The binding site on this target sets a mixed chemical problem. An exposed strand, Cys104 to Arg108, offers backbone groups that want hydrogen-bonding partners. Around it lie greasy side chains (Phe23, Trp27, Val97, Leu99, Ile106) that favor nonpolar cover, and among those stand positive charges (Lys22, Arg59, Lys84, Arg108) that favor acids. A binder has to satisfy all three at once.

The target is an aspartyl/asparaginyl/proline hydroxylase domain-containing protein from Phytophthora fragariae, and the sequence shown may be one domain of it.

Target: MALLNRKAYKKLKDEATLLIKKFHMRWQPNQWAALKSLPGGEEQDPHRDIPAVEIGKARKKFSEIQAGLIVGLTENPKLVLYPKCFAVADPRRRTEVLLGAGDCVIFRGDVIHSGAAFTELNYRIHCVLTIKGIKWGADATEFAPPPAYKCEFCPFMAPTKLQVSNHKRGCLRNPARAANRARDRDLNEKGKF

The binder is a 63-residue minibinder, the first template.

Starting design: MKTRYYLLRIRTLDGETIRVLIRINEDGEIYRYEVDDNGKILKPYEFPLIDDDEDAIIISLEE

Backbone model:
């Protein structure tokens, strides 16, 4: 737990809340946390802070999305995102988002992200931007399963070995599959050449 | 009690940057505008991350 002066922390939260509501009045900052990362810590496992069902409710009822917010307090703040990843954290999409000290990142509540590893002591504050009128359940983090298995021929990934094996049977980049399909089509079109 | 202004720089993951002027009137009404490099108002700014083109934004205060 970061050791922030209690008055300074409250003032920072109040100012951030004021600014957020001036941006978007339906967002409510919730679950404020002051975070401290020691050098040599590990990157967090990929996750979402907001369950998919609550994401769906906000979209359906209000055409809105919840979000996460991080304000960097020390030099070289960063966050790991997996852009366009909403269920499985594709390692090829892993992106480090770099901030300046005092900068704020706001990211979609349904996008997969990780707390970064730091080489120096890092302080930041975090909250969830919930939607007025949508119930918020604290501690509802959903960890994205890492892709357990990969196709060796293309970027396809799946949680089970069977799913990848089934994909590989029809994968167009599989040399045996693609060659066999091309040959079969060619033979059918030309008769018995 | 007086009118307040905030100038923000908003950066996307693609590296595109826009400038947004927030004006808060004495009565508490809030206006948000995208502005050009000279401060000319271009259009009203609408901010939420509900546009499927954006997954995150980075916000800095300009001085």
């Amino acid at each position: 737990m970061a050791l922030l002066n209690r008055k300074a922390y409250k003032k920072l939260k109040d100012e951030a809340t004021l600014l957020i509501k001036k941006f978007h009045m339906r967002w409510q900052p919730n679950q404020w946390a002051a975070l401290k990362s020691l050098p040599g810590g590990e990157e967090q496992d990929p996750h979402r802070d907001i369950p998919a069902v609550e994401i769906g409710k906000a979209r359906k009822k209000f055409s809105e999305i919840q979000a996460g917010l991080i304000v960097g307090l020390t030099e070289n703040p960063k966050l790991v995102l997996y852009p366009k990843c909403f269920a499985v954290a594709d390692p090829r999409r892993r992106t480090e988002v770099l901030l300046g000290a005092g900068d704020c990142v706001i990211f979609r509540g349904d996008v997969i992200h990780s707390g970064a590893a730091f080489t120096e002591l890092n302080y930041r504050i975090h909250c969830v931007l919930t939607i007025k009128g949508i119930k918020w359940g604290a501690d509802a983090t959903e960890f994205a399963p890492p892709p357990a298995y990969k196709c060796e021929f293309c970027p396809f990934m799946a949680p089970t070995k069977l799913q990848v094996s089934n994909h590989k049977r029809g994968c167009l980049r599989n040399p045996a599959r693609a060659a066999n399909r091309a040959r079969d089509r060619d033979l059918n079109e030309k008769g018995k050449f | 009690m007086k009118t307040r202004y905030y100038l923000l720089r908003i950066r996307t993951l693609d590296g595109e940057t826009i400038r947004v002027l927030i004006r808060i009137n004495e009565d508490g009404e809030i206006y948000r505008y995208e502005v050009d490099d000279n401060g000319k108002i271009l259009k009203p700014y609408e901010f939420p991350l509900i546009d499927d083109d954006e997954d995150a934004i980075i916000i800095s205060l300009e001085e």

All structures here are computed models, and whether a change helps or hurts binding is likewise a computed prediction that no experiment has tested.

In the starting model, binder residues Ala56 to Ser60 form a strand beside the target's exposed one, with Ile57 and Ile59 pairing backbone to backbone with the target's Ile106 and Cys104. Binder loop residues 45 to 55 reach the target's Phe23, Trp27 and charged groups, while binder strands 1 to 3 cover its Lys22 and Phe23.

Trial 1 puts threonine in place of Ile50, a binder loop residue that only grazes the target's Arg59, Ser63, Glu64 and Ile65. The variant ranks better than the starting design and becomes the template. The backbone of Thr50 now hydrogen-bonds to the target's Arg108, and the binder's Asp51 gains a salt bridge with Arg59, while Asp52 loses its own contacts there. Probably a polar side chain sits more easily than isoleucine among these charged neighbors.

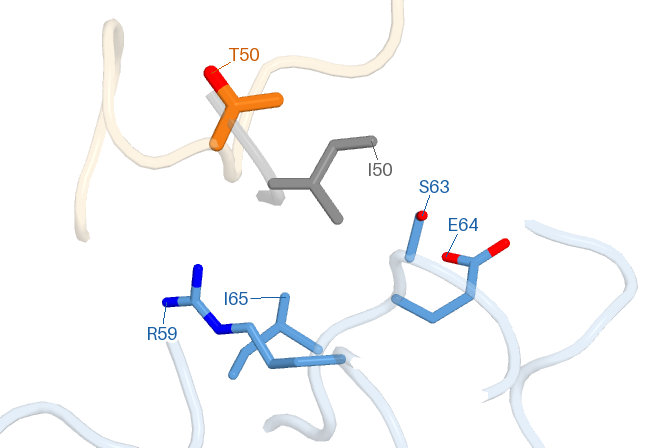
Close-up of threonine (orange) in place of the binder's Ile50 (gray), with the target's Arg59, Ser63, Glu64 and Ile65 in blue. Throughout, dashed lines are the polar contacts of just the one model drawn; the discussion ignores those that don't recur across predictions.

Trial 2 makes two changes in the same loop region: leucine in place of Tyr45, which lies against the target's Phe23, and isoleucine in place of Asp51, which forms salt bridges with Arg59 and Arg108 despite sitting near the target's Asp110. The pair is a poorer predicted binder, so the template stands. Leu45 finds no lasting contact, and Ile51 rests on the target's Trp27. Losing an acid between two arginines is a likely cost, but the trial cannot divide the blame.

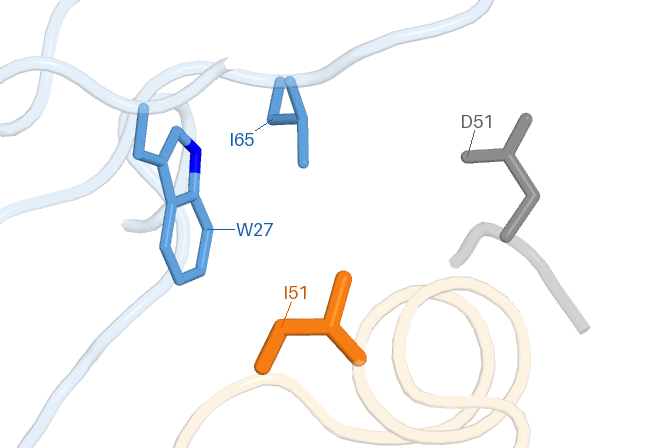
Close-up of isoleucine in place of the binder's Asp51, the old binder laid onto the new pose, with the target's Trp27 and Ile65.

Trial 3 puts phenylalanine in place of Ile22, on binder strand 2, where the isoleucine covers the target's Lys22. The change is predicted to stabilize the complex, and it is carried forward. Phe22 keeps Lys22 and adds the target's Phe23, though the binder's Arg32 gives up its own contact with Phe23. The larger aromatic ring presumably covers more of this greasy patch.

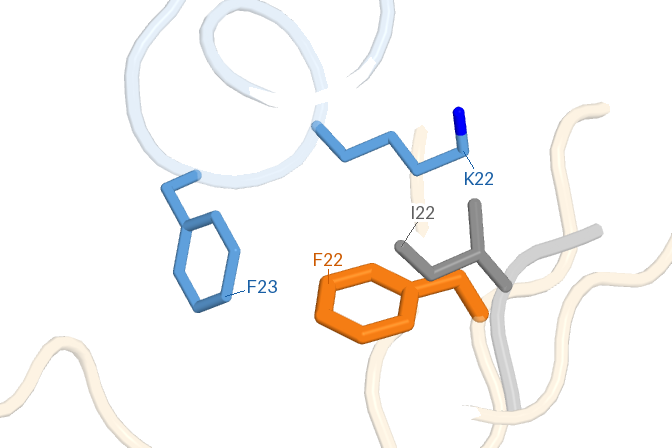
Close-up of phenylalanine in place of the binder's Ile22, with the target's Lys22 and Phe23.

Trial 4 puts threonine in place of Ile58, on the central binder strand, where the isoleucine fills a pocket lined by the target's Val97, Leu99, Asp103 and Val105. This variant ranks worse and is set aside. Thr58 touches only Leu99, and the binder's Leu13 loses Val97 as well. A smaller, more polar side chain likely leaves the nonpolar pocket underfilled.

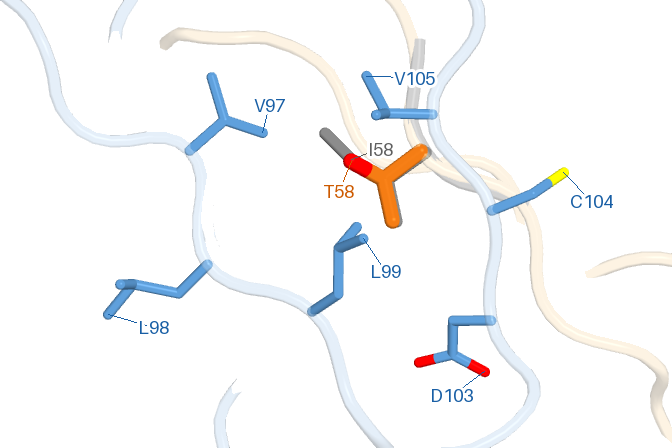
Close-up of threonine in place of the binder's Ile58, with the target's Val97, Leu98, Leu99, Asp103, Cys104 and Val105.

Trial 5 returns to position 22 with tyrosine in place of Phe22, which covers the target's Lys22 and Phe23. The prediction is a destabilized complex, and Phe22 stays. Tyr22 touches the same two residues, so the contacts do not explain the loss; the added hydroxyl may simply be unwelcome beside a greasy ring.

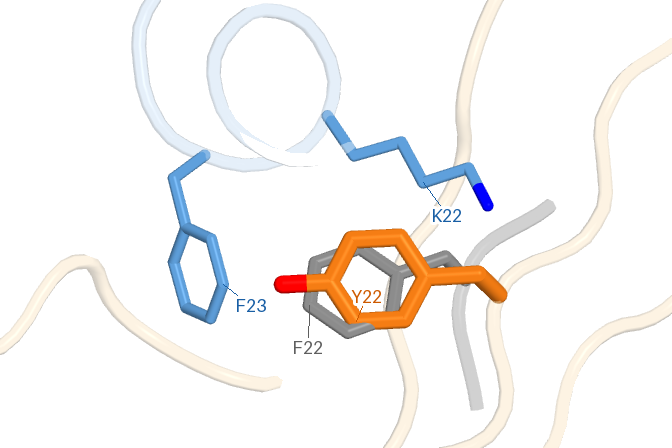
Close-up of tyrosine in place of the binder's Phe22, with the target's Lys22 and Phe23.

Trial 6 combines tyrosine in place of Arg11, whose side chain hydrogen-bonds to the backbone of the target's Leu98, with glycine in place of Asp53, whose backbone hydrogen-bonds to Lys84. Together they make a poorer predicted binder, and the template is unchanged. Tyr11 has no lasting contact, Gly53 keeps the backbone bond, and the binder's Ile57 drops its contact with Phe23. The lost arginine hydrogen bond is the plainest suspect, though the two changes are not separated.

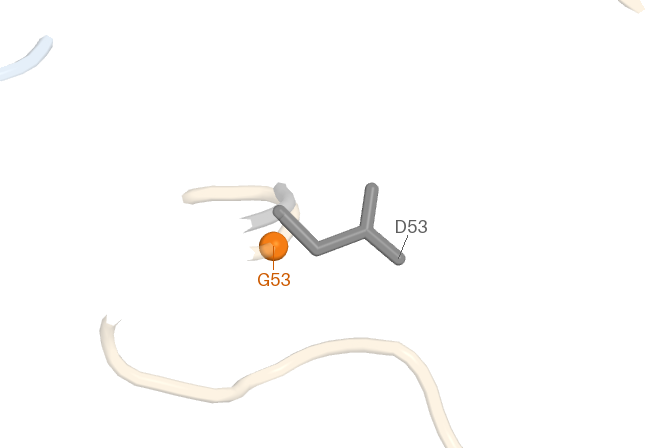
Close-up of glycine in place of the binder's Asp53, with no target residue near enough to be drawn.

Trial 7 also pairs two changes: phenylalanine in place of Ile24, which covers the target's Lys22, and alanine in place of Arg32, whose side chain hydrogen-bonds to the backbone of that same lysine. The variant ranks far worse, and neither change is kept. Phe24 merely brushes the target's Leu19, Ala32 reaches nothing, and binder residues Tyr6, Leu8 and Leu13 each lose a contact. Alanine cannot replace arginine's hydrogen bond, which may account for part of the drop.

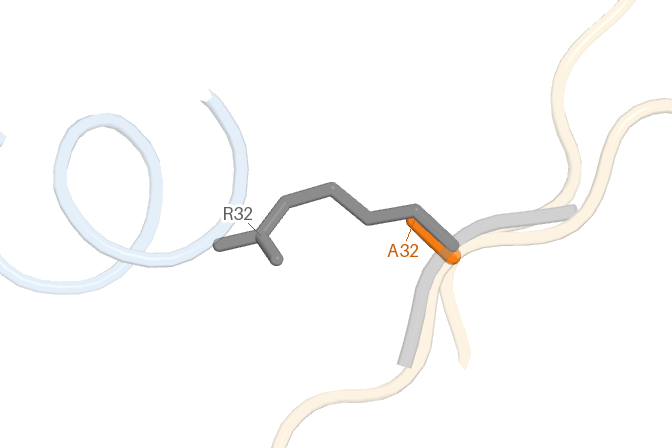
Close-up of alanine in place of the binder's Arg32, the old binder laid onto the new pose, with no target residue near enough to be drawn.

Trial 8 puts threonine in place of Glu54, a binder loop residue that lightly touches the target's Arg108. On its own this change is predicted to destabilize the complex strongly, and the template holds. Thr54 grazes Lys84 and Arg108, and the binder's Asp51 loses its salt bridge with Arg108. Removing a negative charge from such a positive neighborhood is a reasonable explanation, although so light a contact hardly accounts for so large a drop.

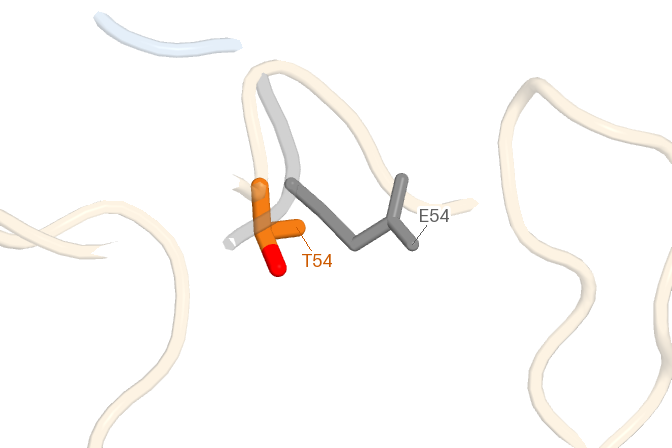
Close-up of threonine in place of the binder's Glu54, with no target residue near enough to be drawn.

Trial 9 places aspartate in place of Glu54, with its light touch on Arg108, and asparagine in place of Ile59, which covers the target's Leu19, Phe23 and Ile106 and pairs through its backbone with Cys104. The double variant is a far poorer predicted binder and is dropped. The model gives no reliable placement for either new residue, so new contacts cannot be read. Polar asparagine seems ill suited to Ile59's greasy surroundings, but the share due to Asp54 is unknown.

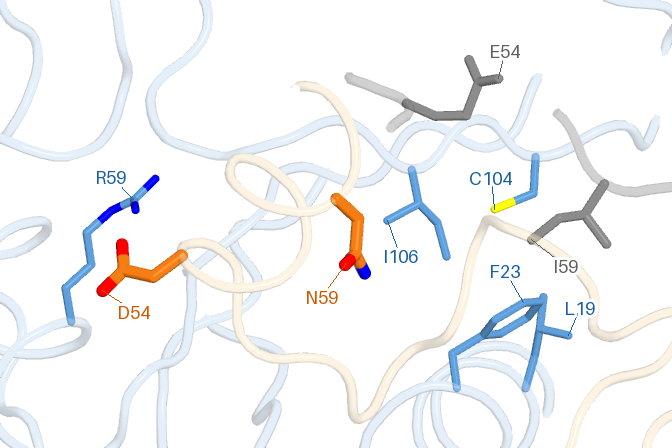
Close-up of asparagine in place of Ile59 and aspartate in place of Glu54 in the binder, the variant laid onto the earlier design's pose, with the target's Leu19, Phe23, Arg59, Cys104 and Ile106.

Trial 10 puts tyrosine in place of Leu8, which covers the target's Leu19 and Phe23 from binder strand 1, and proline in place of Leu61, which has no lasting target contact. The pair ranks better and becomes the template. Tyr8 covers Leu19 and Lys22 and hydrogen-bonds to Lys22, while Pro61 rests on the target's Gly102. Tyrosine's ability to combine ring and hydroxyl beside a lysine may help, but the gain belongs to the pair.

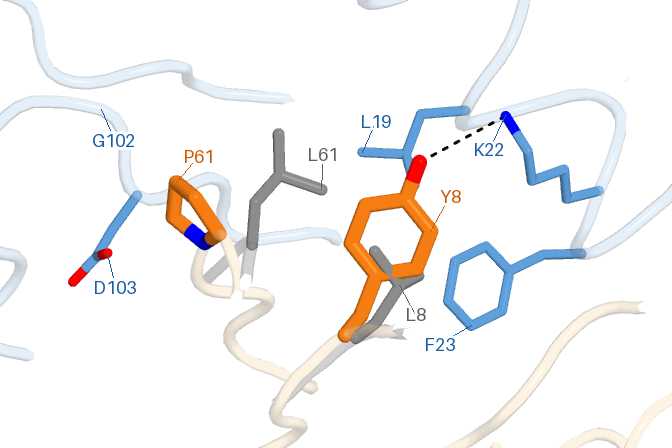
Close-up of tyrosine in place of Leu8 and proline in place of Leu61 in the binder, with the target's Leu19, Lys22, Phe23, Gly102 and Asp103.

Trial 11 joins phenylalanine in place of Leu13, which touches the target's Leu81 and Pro83, to asparagine in place of Ile59, still set against Leu19, Phe23 and Ile106. The result ranks far worse, and the template remains. Again neither new residue is placed reliably. Asparagine's polarity at 59 is a plausible cause, yet the bulkier Phe13 could contribute.

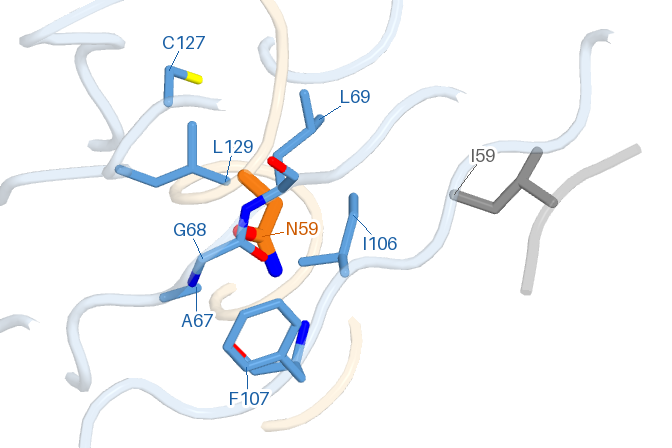
Close-up of asparagine in place of the binder's Ile59, the variant laid onto the earlier design's pose, with the target's Ala67, Gly68, Leu69, Ile106, Phe107, Cys127 and Leu129.

Trial 12 changes two neighbors on the central strand: lysine in place of Ile57, which touches the target's Phe23 and pairs through its backbone with Ile106, and threonine in place of Ile58, in its pocket of Val97, Leu99, Asp103 and Val105. Predicted binding falls sharply, and both isoleucines stay. Lys57 keeps the backbone pairing but loses Phe23; Thr58 again holds only Leu99. Both changes put more polar groups where the template is greasy, a likely shared fault.

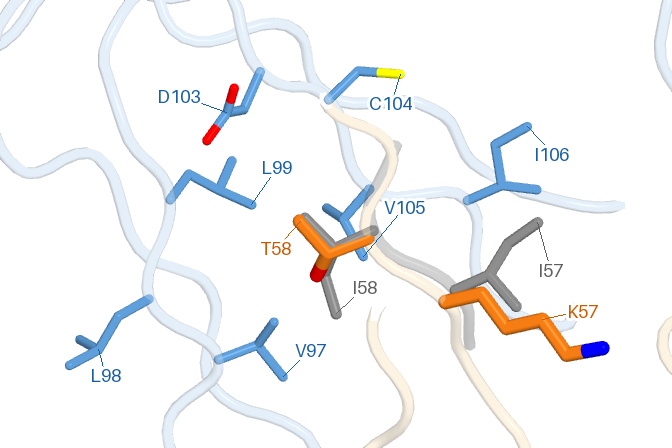
Close-up of threonine in place of Ile58 and lysine in place of Ile57 in the binder, with the target's Val97, Leu98, Leu99, Asp103, Cys104, Val105 and Ile106.

Trial 13 tests lysine in place of Ile57 alone, against the same Phe23 contact and backbone pairing. Even by itself the change makes a far poorer predicted binder, and it is not adopted. The pairing with Ile106 survives and the binder's Phe47 shifts onto Phe23 and Ile106, but Lys57 does not touch Phe23. A positive charge probably fits badly in this nonpolar spot.

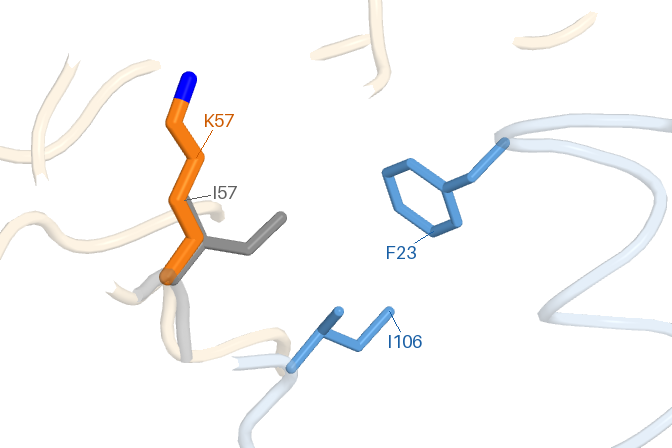
Close-up of lysine in place of the binder's Ile57, with the target's Phe23 and Ile106.

Trial 14 puts methionine in place of Phe22, which lies over the target's Lys22 and Phe23. The complex is predicted to be much less stable, so phenylalanine remains. Met22 touches the same two residues, and the contact list does not explain the size of the loss. Losing the aromatic ring is one possible reason.

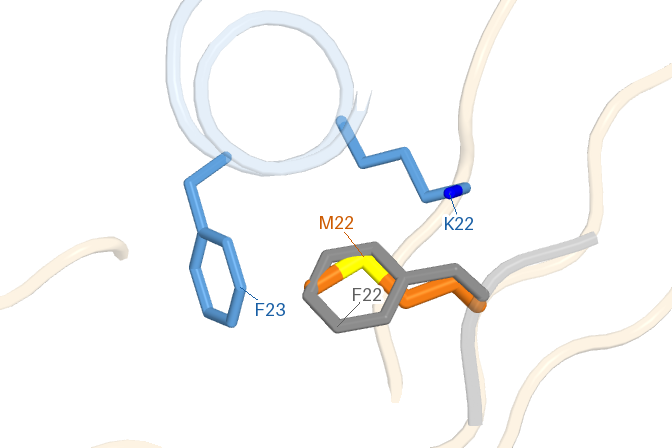
Close-up of methionine in place of the binder's Phe22, with the target's Lys22 and Phe23.

Trial 15 puts alanine in place of Ile30, a strand 3 residue that lightly touches the target's Lys21, Lys22 and Met25. The variant ranks worse, and the template is kept. Ala30 barely reaches Lys22, even as the side chain of the binder's Arg32 gains a hydrogen bond to the backbone of Phe23. The smaller side chain likely gives up useful cover.

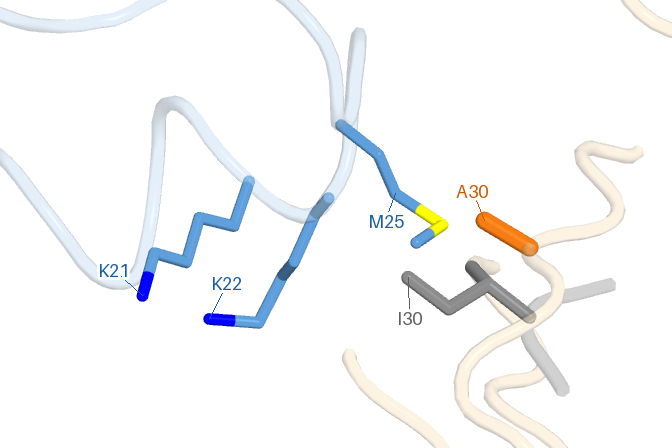
Close-up of alanine in place of the binder's Ile30, with the target's Lys21, Lys22 and Met25.

The best design is therefore the template from trial 10, carrying Tyr8, Phe22, Thr50 and Pro61. It ranks far better than the starting design, by prediction only.

Best design: MKTRYYLYRIRTLDGETIRVLFRINEDGEIYRYEVDDNGKILKPYEFPLTDDDEDAIIISPEE

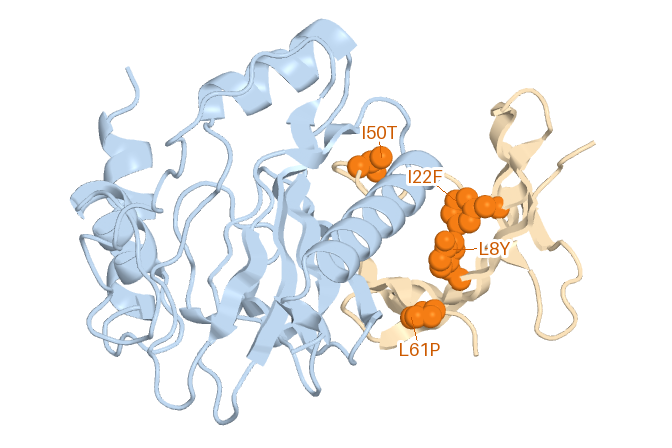
The whole final complex, target in pale blue and binder in pale orange, with the side chains that differ from the start as orange spheres.

What this target wants, as the predictions favor it, is a greasy central strand in the binder. Position 58 calls for a nonpolar side chain that fills the pocket of Val97, Leu99 and Val105, and position 57 for one that meets Phe23 without charge. Position 59 probably needs the same, though asparagine was tried there only alongside other changes. Intact backbone pairing with Ile106 does not rescue lysine at 57.

Over the target's Lys22 and Phe23, the predictions favor phenylalanine at 22 above isoleucine, tyrosine and methionine, and isoleucine above alanine at 30. Tyrosine at 8 looks favorable, but its effect is not separated from that of proline at 61.

In the loop, threonine suits position 50, and glutamate at 54 is much preferred to threonine. An acid at 51 makes sense facing Arg59 and Arg108, and the arginines at 11 and 32 offer side-chain hydrogen bonds to the target's backbone; evidence for all three comes only from paired changes. The things to avoid are polar or charged side chains against the greasy patch, and the loss of acids near the target's arginines.